# A nanobody against the ribosomal protease Prp

We begin with a tryptophan, whose broad indole ring sits on a strand of our target, the ribosomal processing cysteine protease Prp from a Clostridiales bacterium.

The target sequence: MIRIVIWKDTKGNILGFSSEGHAGYEEEGKDIICASISTLFTTAVNALEEQLSWKDFYMVTGNESNFCEVWTPEGITDKERETANVILKTIIRGILDVEESVREEYGSDYLQVTTKTK

The starting nanobody: QVQLVESGGGLVQAGDSLRLSCAASGRTSSLYAMGWFRQALGKEREFVAVILGRLDKTYYTDSVKGRFTISRDNAKNTVYLQMNSLKPEDTAVYYCARVEGHPRNIQFEPSSFDYWGQGTQVTVSS

Co-folded model of the target and the binder:
């Protein structure tokens, strides 16, 4: 099971996201699920770094839980926030589309996405 | 840059508890990994416990699971290691370690951590 949490504020800004777990033991489509989520995560990080010159805004572990976190930095400008929202909302659209496709093809045991408000 | 100061070590008997503290000072980030390694006489420094990220994820080496608890107080920039049911094999110098968020994958090995304390001795007698 891959569990993704999207974090928003009360104004609808994307504050960040976290991901933990893996799709489970080898079955048809397992590699596609992990590859899709990994690509979306990497794209989010690279786009934020390239467009905003942010550093030190994410952490990844390679241990048994496969945990990662991405957070918008503190003290960013309104223009930076606007750019980050466009990038992150685009990535979230992709994550939600993967979740829907996985649910339709394999059911809900492989990938779940939830949203939390801070 | 970042300085780490450990406290709380000492001499105790098997079965006792100790609480280690590590205060960080200097220029610090809110996104970091911080934890504890230990080195017994004649052995290599080994991972004990870490707390990381803004979501308080914790990881432990197998030999301390269920006995040791890592926690933190971000307002004080301090990390704690509660060590319960201590055994003689827990005897070591305990080092606090810290790394701030960055692009590489963090392994729980000494090479992944940028900042280190001077160490505090924990001795558990039978």
């Amino acid at each position: 099971m891959i569990r993704i949490v999207i974090w928003k504020d009360t104004k609808g800004n994307i504050l960040g996201f976290s991901s933990e777990g893996h799709a489970g033991y080898e079955e048809e489509g397992k590699d596609i699920i992990c590859a899709s989520i990994s690509t979306l995560f990497t794209t989010a990080v690279n786009a934020l770094e390239e467009q905003l010159s942010w550093k030190d805004f994410y952490m990844v572990t390679g241990n048994e839980s496969n945990f990662c976190e991405v957070w918008t930095p503190e003290g960013i400008t309104d223009k930076e926030r606007e750019t980050a929202n466009v990038i992150l909302k685009t990535i979230i659209r992709g994550i939600l589309d993967v979740e829907e496709s996985v649910r339709e093809e394999y059911g809900s045991d492989y990938l779940q996405v939830t949203t939390k408000t801070k | 840059q970042v300085q780490l100061v450990e406290s709380g070590g000492g001499l105790v008997q098997a079965g006792d508890s100790l609480r280690l503290s590590c205060a960080a000072s200097g220029r610090t980030s809110s996104l970091y990994a911080m934890g504890w390694f230990r080195q017994a006489l004649g052995k290599e420094r080994e991972f004990v416990a870490v707390i990381l990220g803004r979501l308080d994820k914790t990881y432990y080496t197998d030999s301390v699971k269920g006995r040791f608890t890592i926690s933190r107080d971000n307002a004080k920039n301090t990390v704690y290691l509660q060590m319960n049911s201590l055994k003689p094999e827990d005897t070591a110098v305990y080092y606090c370690a810290r790394v701030e968020g960055h692009p590489r994958n963090i392994q729980f090995e000494p090479s992944s951590f940028d900042y280190w304390g001077q160490g505090t001795q924990v001795t558990v007698s039978s």

Numbering runs sequentially along each chain, not by an antibody scheme. That tryptophan, target W71, lay against the binder's CDR2, while CDR1 and CDR3 met the stretch around target M59. All the complexes were modeled, and every outcome is a prediction drawn from them rather than a measurement. Each step mutated the parent sequence, meaning the best design so far.

## 1. S30->N

Binder S30, in CDR1, only grazed target E74. S30->N appeared inconsequential for predicted binding. The asparagine hydrogen-bonded to E74, but binder Y59 lost its hydrogen bond to target S65, so the changes may have canceled. The parent stayed.

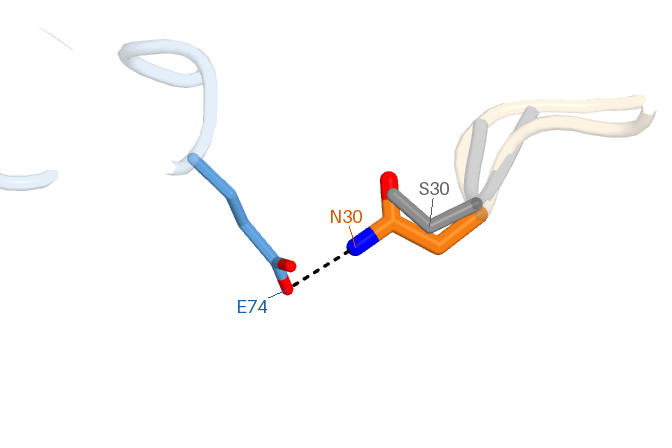
S30->N beside target E74, with the old side chain gray, the new one orange and target residues blue. Here and below, any dashes link polar atoms that lie close in one sampled model; the description keeps to bonds found in a majority of the models.

## 2. L55->G

In CDR2, binder L55 rested against target W7, F67, E69 and W71, with a backbone hydrogen bond to E69. With L55->G, the complex was predicted to form far less readily, and the mutation was dropped. No reliable pose emerged. Glycine removes the side chain and frees the backbone, which may have unsettled the loop.

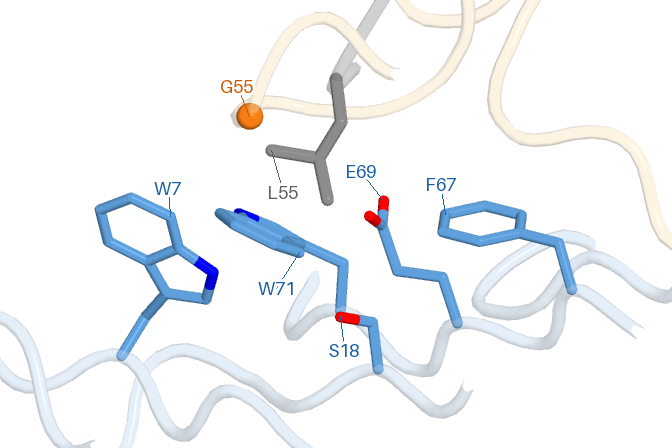
L55->G near target W7, F67, E69 and W71.

## 3. F108->T

Binder F108, in CDR3, leaned on target N63. The computed outcome for F108->T, against the parent sequence, was a large loss. The variant could not be placed confidently and was discarded. That contact hardly explains so much; perhaps the phenyl ring also supported the shape of CDR3.

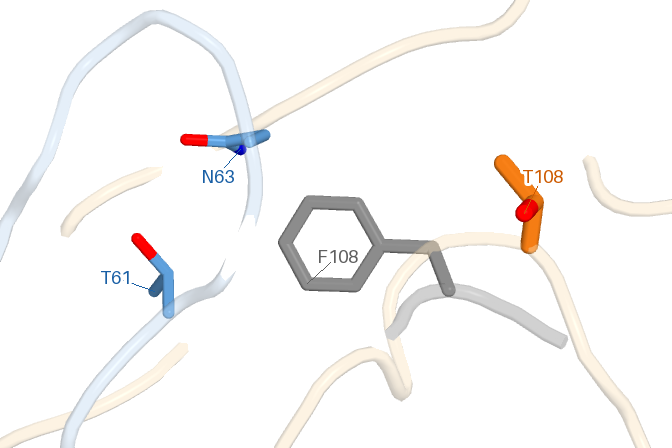
F108->T near target T61 and N63.

## 4. G101->P

Binder G101, also in CDR3, brushed target D56, Y58 and M59. The binder bearing G101->P outperformed the parent sequence in the predictions and replaced it.

The proline settled against D56 and M59. Binder N105 reached target V60, and binder Q107 hydrogen-bonded to target N63 as F108 lost its contact there. Proline probably stiffened the loop while offering a nonpolar ring to the methionine.

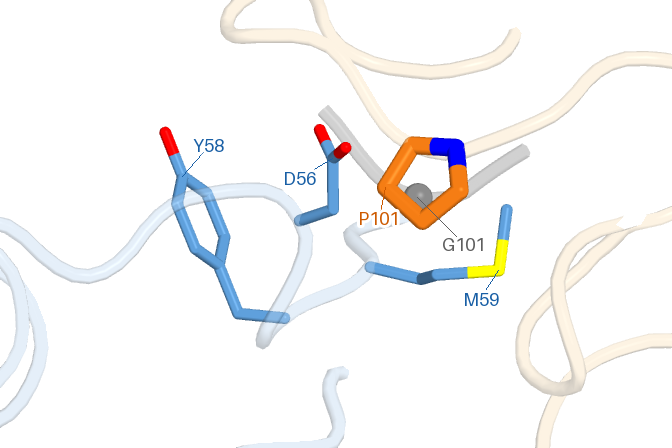
G101->P near target D56, Y58 and M59.

## 5. L31->W

Binder L31, in CDR1, nestled against target F57, Y58 and M59. After L31->W, the binder showed a loss in predicted affinity, and the parent stayed. The indole touched F57, M59 and W71, but binder P101 came off M59 and Q107 lost its hydrogen bond. Despite new contacts elsewhere, the larger ring apparently fitted this patch less well.

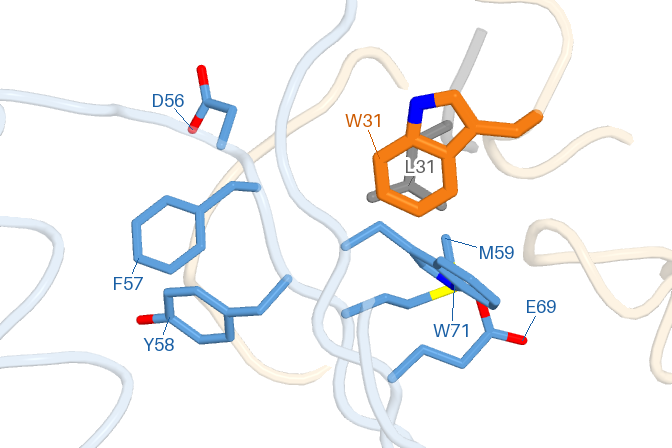
L31->W among target F57, Y58, M59 and W71.

## 6. G53->E + L55->A + P103->R

In CDR2, binder G53 skimmed target M59 and E69, and L55 lay against W7, E69 and W71. In CDR3, binder P103 just reached target Y58. Together, the mutations appeared highly beneficial to predicted binding, and all were carried forward.

R103 formed a salt bridge with E49 on a target helix, A55 met target F67, and E53 found no lasting partner. Binder L31 extended to target E69 and W71, while the backbone hydrogen bond of binder R54 moved from E69 to K118. The charge pair is an attractive explanation, but no mutation was isolated. We did learn that position 55 could do without leucine, at least in this company.

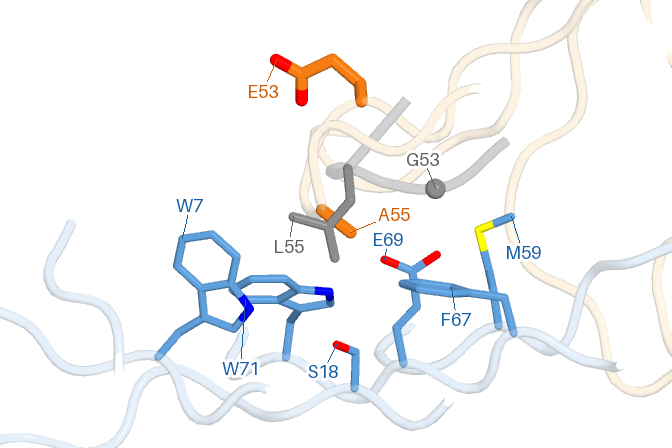
L55->A and G53->E near target W7, M59, F67, E69 and W71.

## 7. S30->T + Y32->A

Binder S30 now rested on target E74, and its CDR1 neighbor Y32 scarcely met target M59. With S30->T + Y32->A, the complex was expected to form about as readily, so the parent stayed. Both new residues touched those partners only faintly, and binder P101 slipped off M59. Neither original side chain seemed essential.

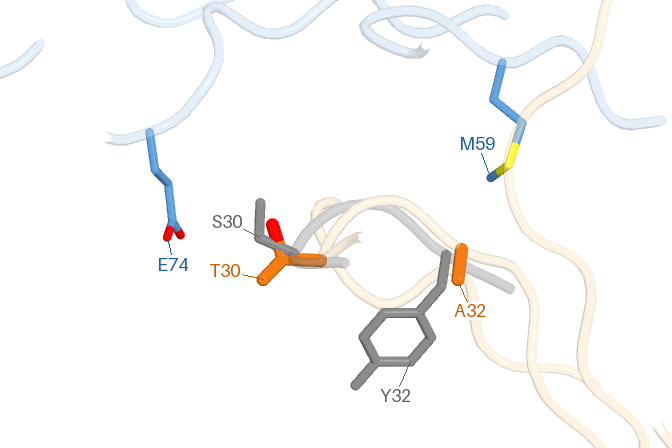
S30->T + Y32->A near target E74 and M59.

## 8. P101->G

Binder P101 sat against target D56 and M59. The predicted outcome for the reversion P101->G was a large loss, and proline was retained. Glycine only grazed that surface. Binder H102 gained a backbone hydrogen bond to target Y58, but binder L31 left W71, and binder L52 and I106 left T61. These scattered losses suggested that proline organized the interface beyond its own contacts.

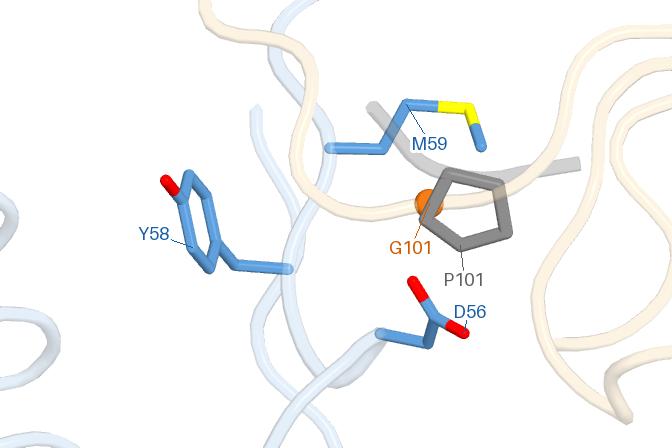
P101->G near target D56, Y58 and M59.

## 9. N105->F

Binder N105, in CDR3, lay against target V60. The binder bearing N105->F was predicted to perform like the parent sequence, which stayed. The ring spread over V60, T61, G62 and N66, while binder I106 lost target M59. Covering this largely polar surface with a hydrophobic ring apparently brought no net benefit.

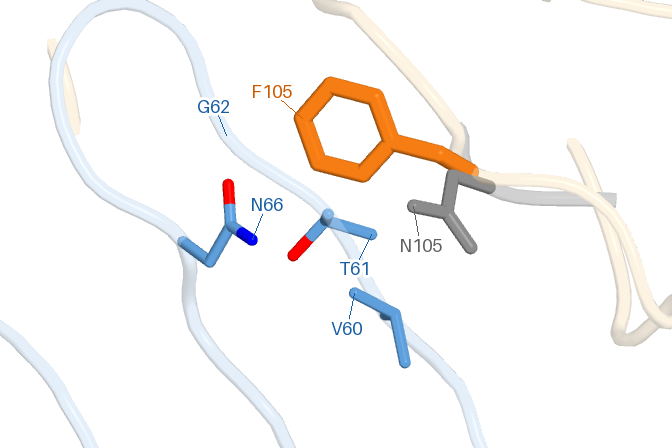
N105->F near target V60, T61, G62 and N66.

## 10. L31->Y + L52->N + F108->D

Binder L31 touched target F57, Y58, M59, E69 and W71; L52, in CDR2, touched T61 and F67; and F108 covered T61, G62 and N63. After these mutations, predicted affinity fell far below the parent's, and none was kept. The models gave no trustworthy pose. Making all these hydrophobic side chains more polar plausibly disrupted packing, though we cannot apportion the blame.

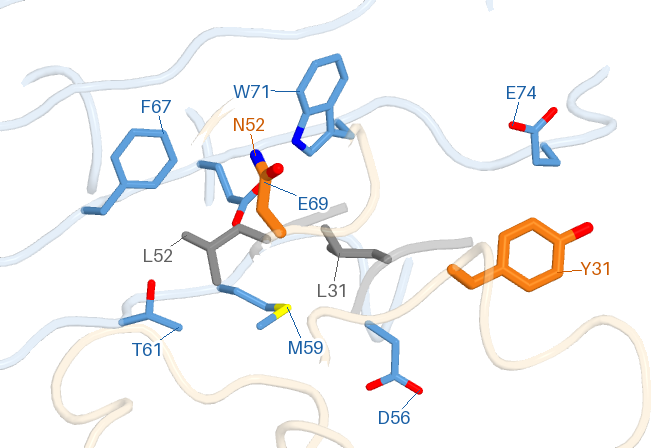
L31->Y and L52->N near target M59, T61, F67 and W71, with the variant laid onto the earlier design's pose.

## 11. S30->A + Y32->K + F108->H

Binder S30 contacted target E74, Y32 brushed M59, and F108 lay along T61 to N63. This combination appeared strongly detrimental to predicted binding and was set aside.

A30 had no steady partner, K32 stayed marginal, and H108 retained only G62. Binder R104 gained hydrogen bonds to target Y58 and V60, but the P101 packing and the R103 salt bridge disappeared. CDR3 seemed to have shifted, though no single mutation could be held responsible.

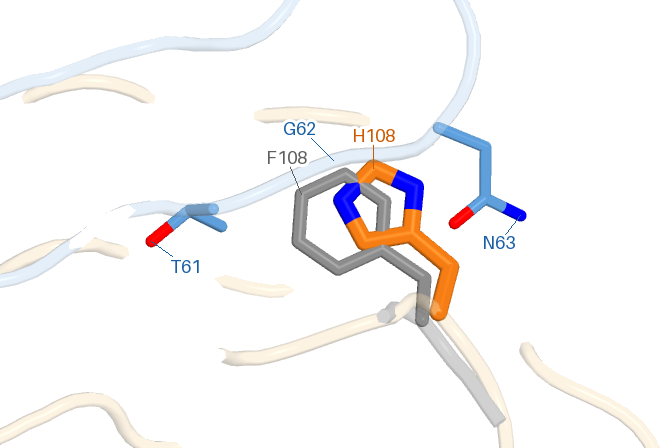
F108->H near target T61, G62 and N63.

## 12. L31->F

Binder L31 still spanned target F57, Y58, M59, E69 and W71. With L31->F, the complex was predicted to form less readily, so leucine stayed. Phenylalanine touched the very same residues, leaving the contacts unable to explain the result. As with tryptophan, a rigid ring may have fitted less comfortably than a branched chain.

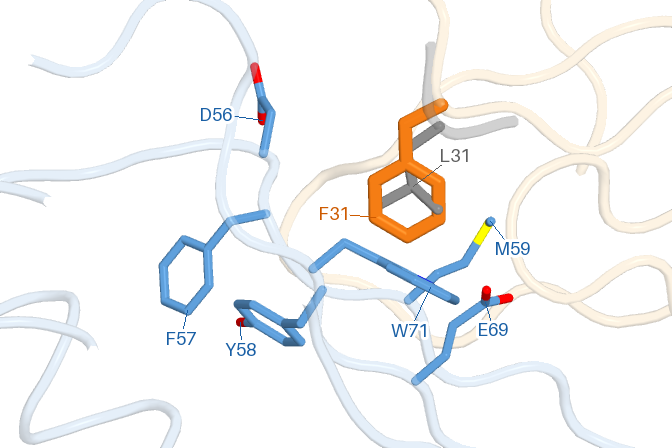
L31->F among target F57, Y58, M59, E69 and W71.

## 13. L31->N + Y32->K + R103->H

Binder L31 occupied that same patch, Y32 skimmed target M59, and R103 paired with target E49. The computed outcome for this set was a large loss, and the parent stayed.

N31 lost steady contact, H103 merely brushed target Y58, and binder P101 came away from its partners. K32 met M59 and hydrogen-bonded to the Y58 backbone, and binder R104 formed a salt bridge with target D56. Those gains apparently could not replace the lost packing and original charge pair.

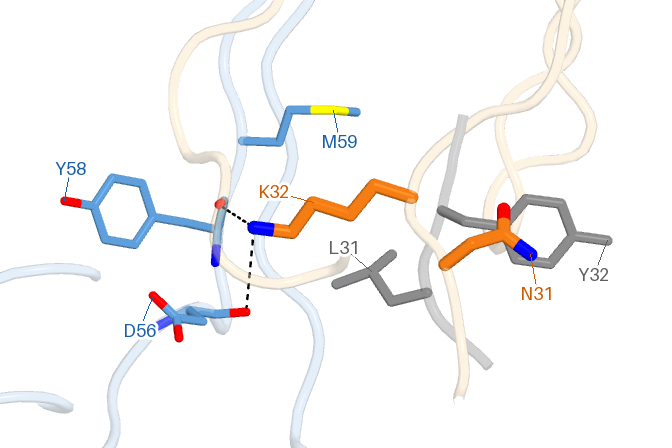
L31->N and Y32->K near target D56, Y58 and M59, with the old binder laid onto the new pose.

## 14. P101->Y + F108->Y

Binder P101 rested on target D56 and M59, and F108 on T61 to N63. The binder bearing both tyrosines underperformed the parent sequence by a wide predicted margin and was discarded. No dependable pose was found. Losing proline's constraint could have sufficed, so the effect of a hydroxyl at 108 remained unknown.

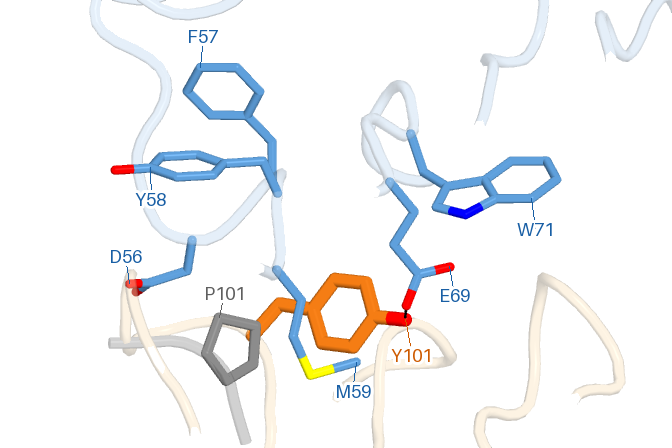
P101->Y near target D56, Y58 and M59.

## 15. L31->V + R103->Q + I106->L

Binder L31 lay between target F57 and W71, and R103 engaged E49. Binder I106, in CDR3, touched target M59 and T61, with backbone-to-backbone hydrogen bonds to V60 and G62. After these mutations, the binder showed a large loss in expected affinity, and the parent stayed.

V31 lost Y58, and L106 lost T61 but kept the backbone bonds. Neutral Q103 could not form the salt bridge. That may have mattered, but the thinner packing could have contributed too.

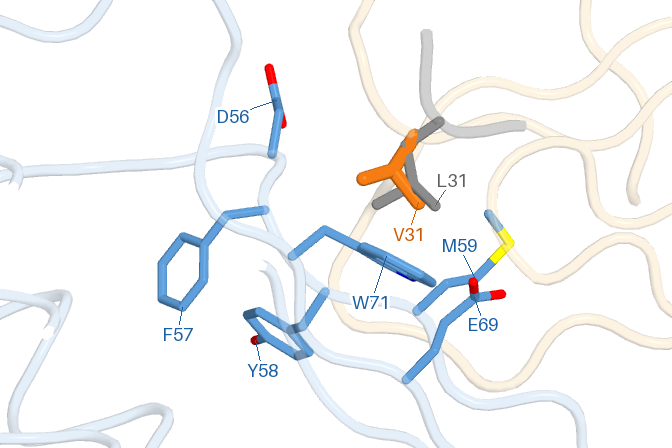
L31->V among target F57, Y58, M59, E69 and W71.

## 16. S30->G + Y59->M

Binder S30 touched target E74, and binder Y59, in CDR2, hydrogen-bonded to target E20. S30->G + Y59->M appeared beneficial to predicted binding, and both were kept.

G30 had no steady contact, and the binder's new methionine only grazed target T61. Binder L31, L52 and I106 each shed some packing. The contacts did not explain the gain, and neither mutation was tested alone.

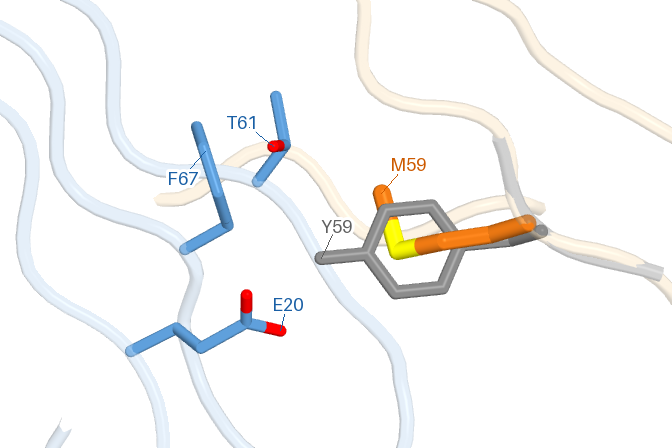
Y59->M near target E20, T61 and F67.

## What this target wants

The best design came from step 16 and carried S30->G + G53->E + L55->A + Y59->M + G101->P + P103->R. It was predicted to bind far better than the start, with a confidently modeled interface.

The final sequence: QVQLVESGGGLVQAGDSLRLSCAASGRTSGLYAMGWFRQALGKEREFVAVILERADKTMYTDSVKGRFTISRDNAKNTVYLQMNSLKPEDTAVYYCARVEPHRRNIQFEPSSFDYWGQGTQVTVSS

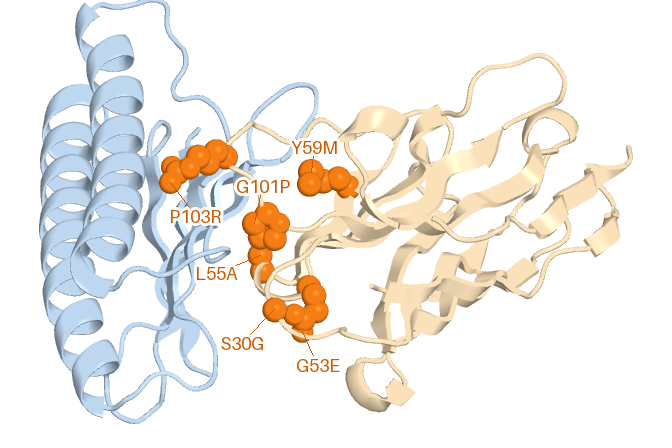
The final complex, with the target pale blue, the binder pale orange and side chains that differ from the start as orange spheres.

The predictions favored, most directly, proline at binder 101 against target D56 and M59, leucine at 31 against target F57, Y58, M59 and W71, and phenylalanine at 108 along target T61 to N63. They also favored designs with arginine at 103 facing target E49, although it was never varied alone.

Around these, binder L52 and A55 met target F67, binder K57 paired with target E20, and binder R54 lay on target W71. Binder I106 bonded to the backbone of target V60 and G62. These contacts seemed worth preserving, though their individual value was not established. Binder positions 30, 32 and 105 tolerated some change.

The predictions argued against aromatic rings at binder 31, glycine at 55 or 101, and threonine at 108. Overall, they favored a constrained CDR3, well-fitted nonpolar side chains and complementary charges over simply adding contacts.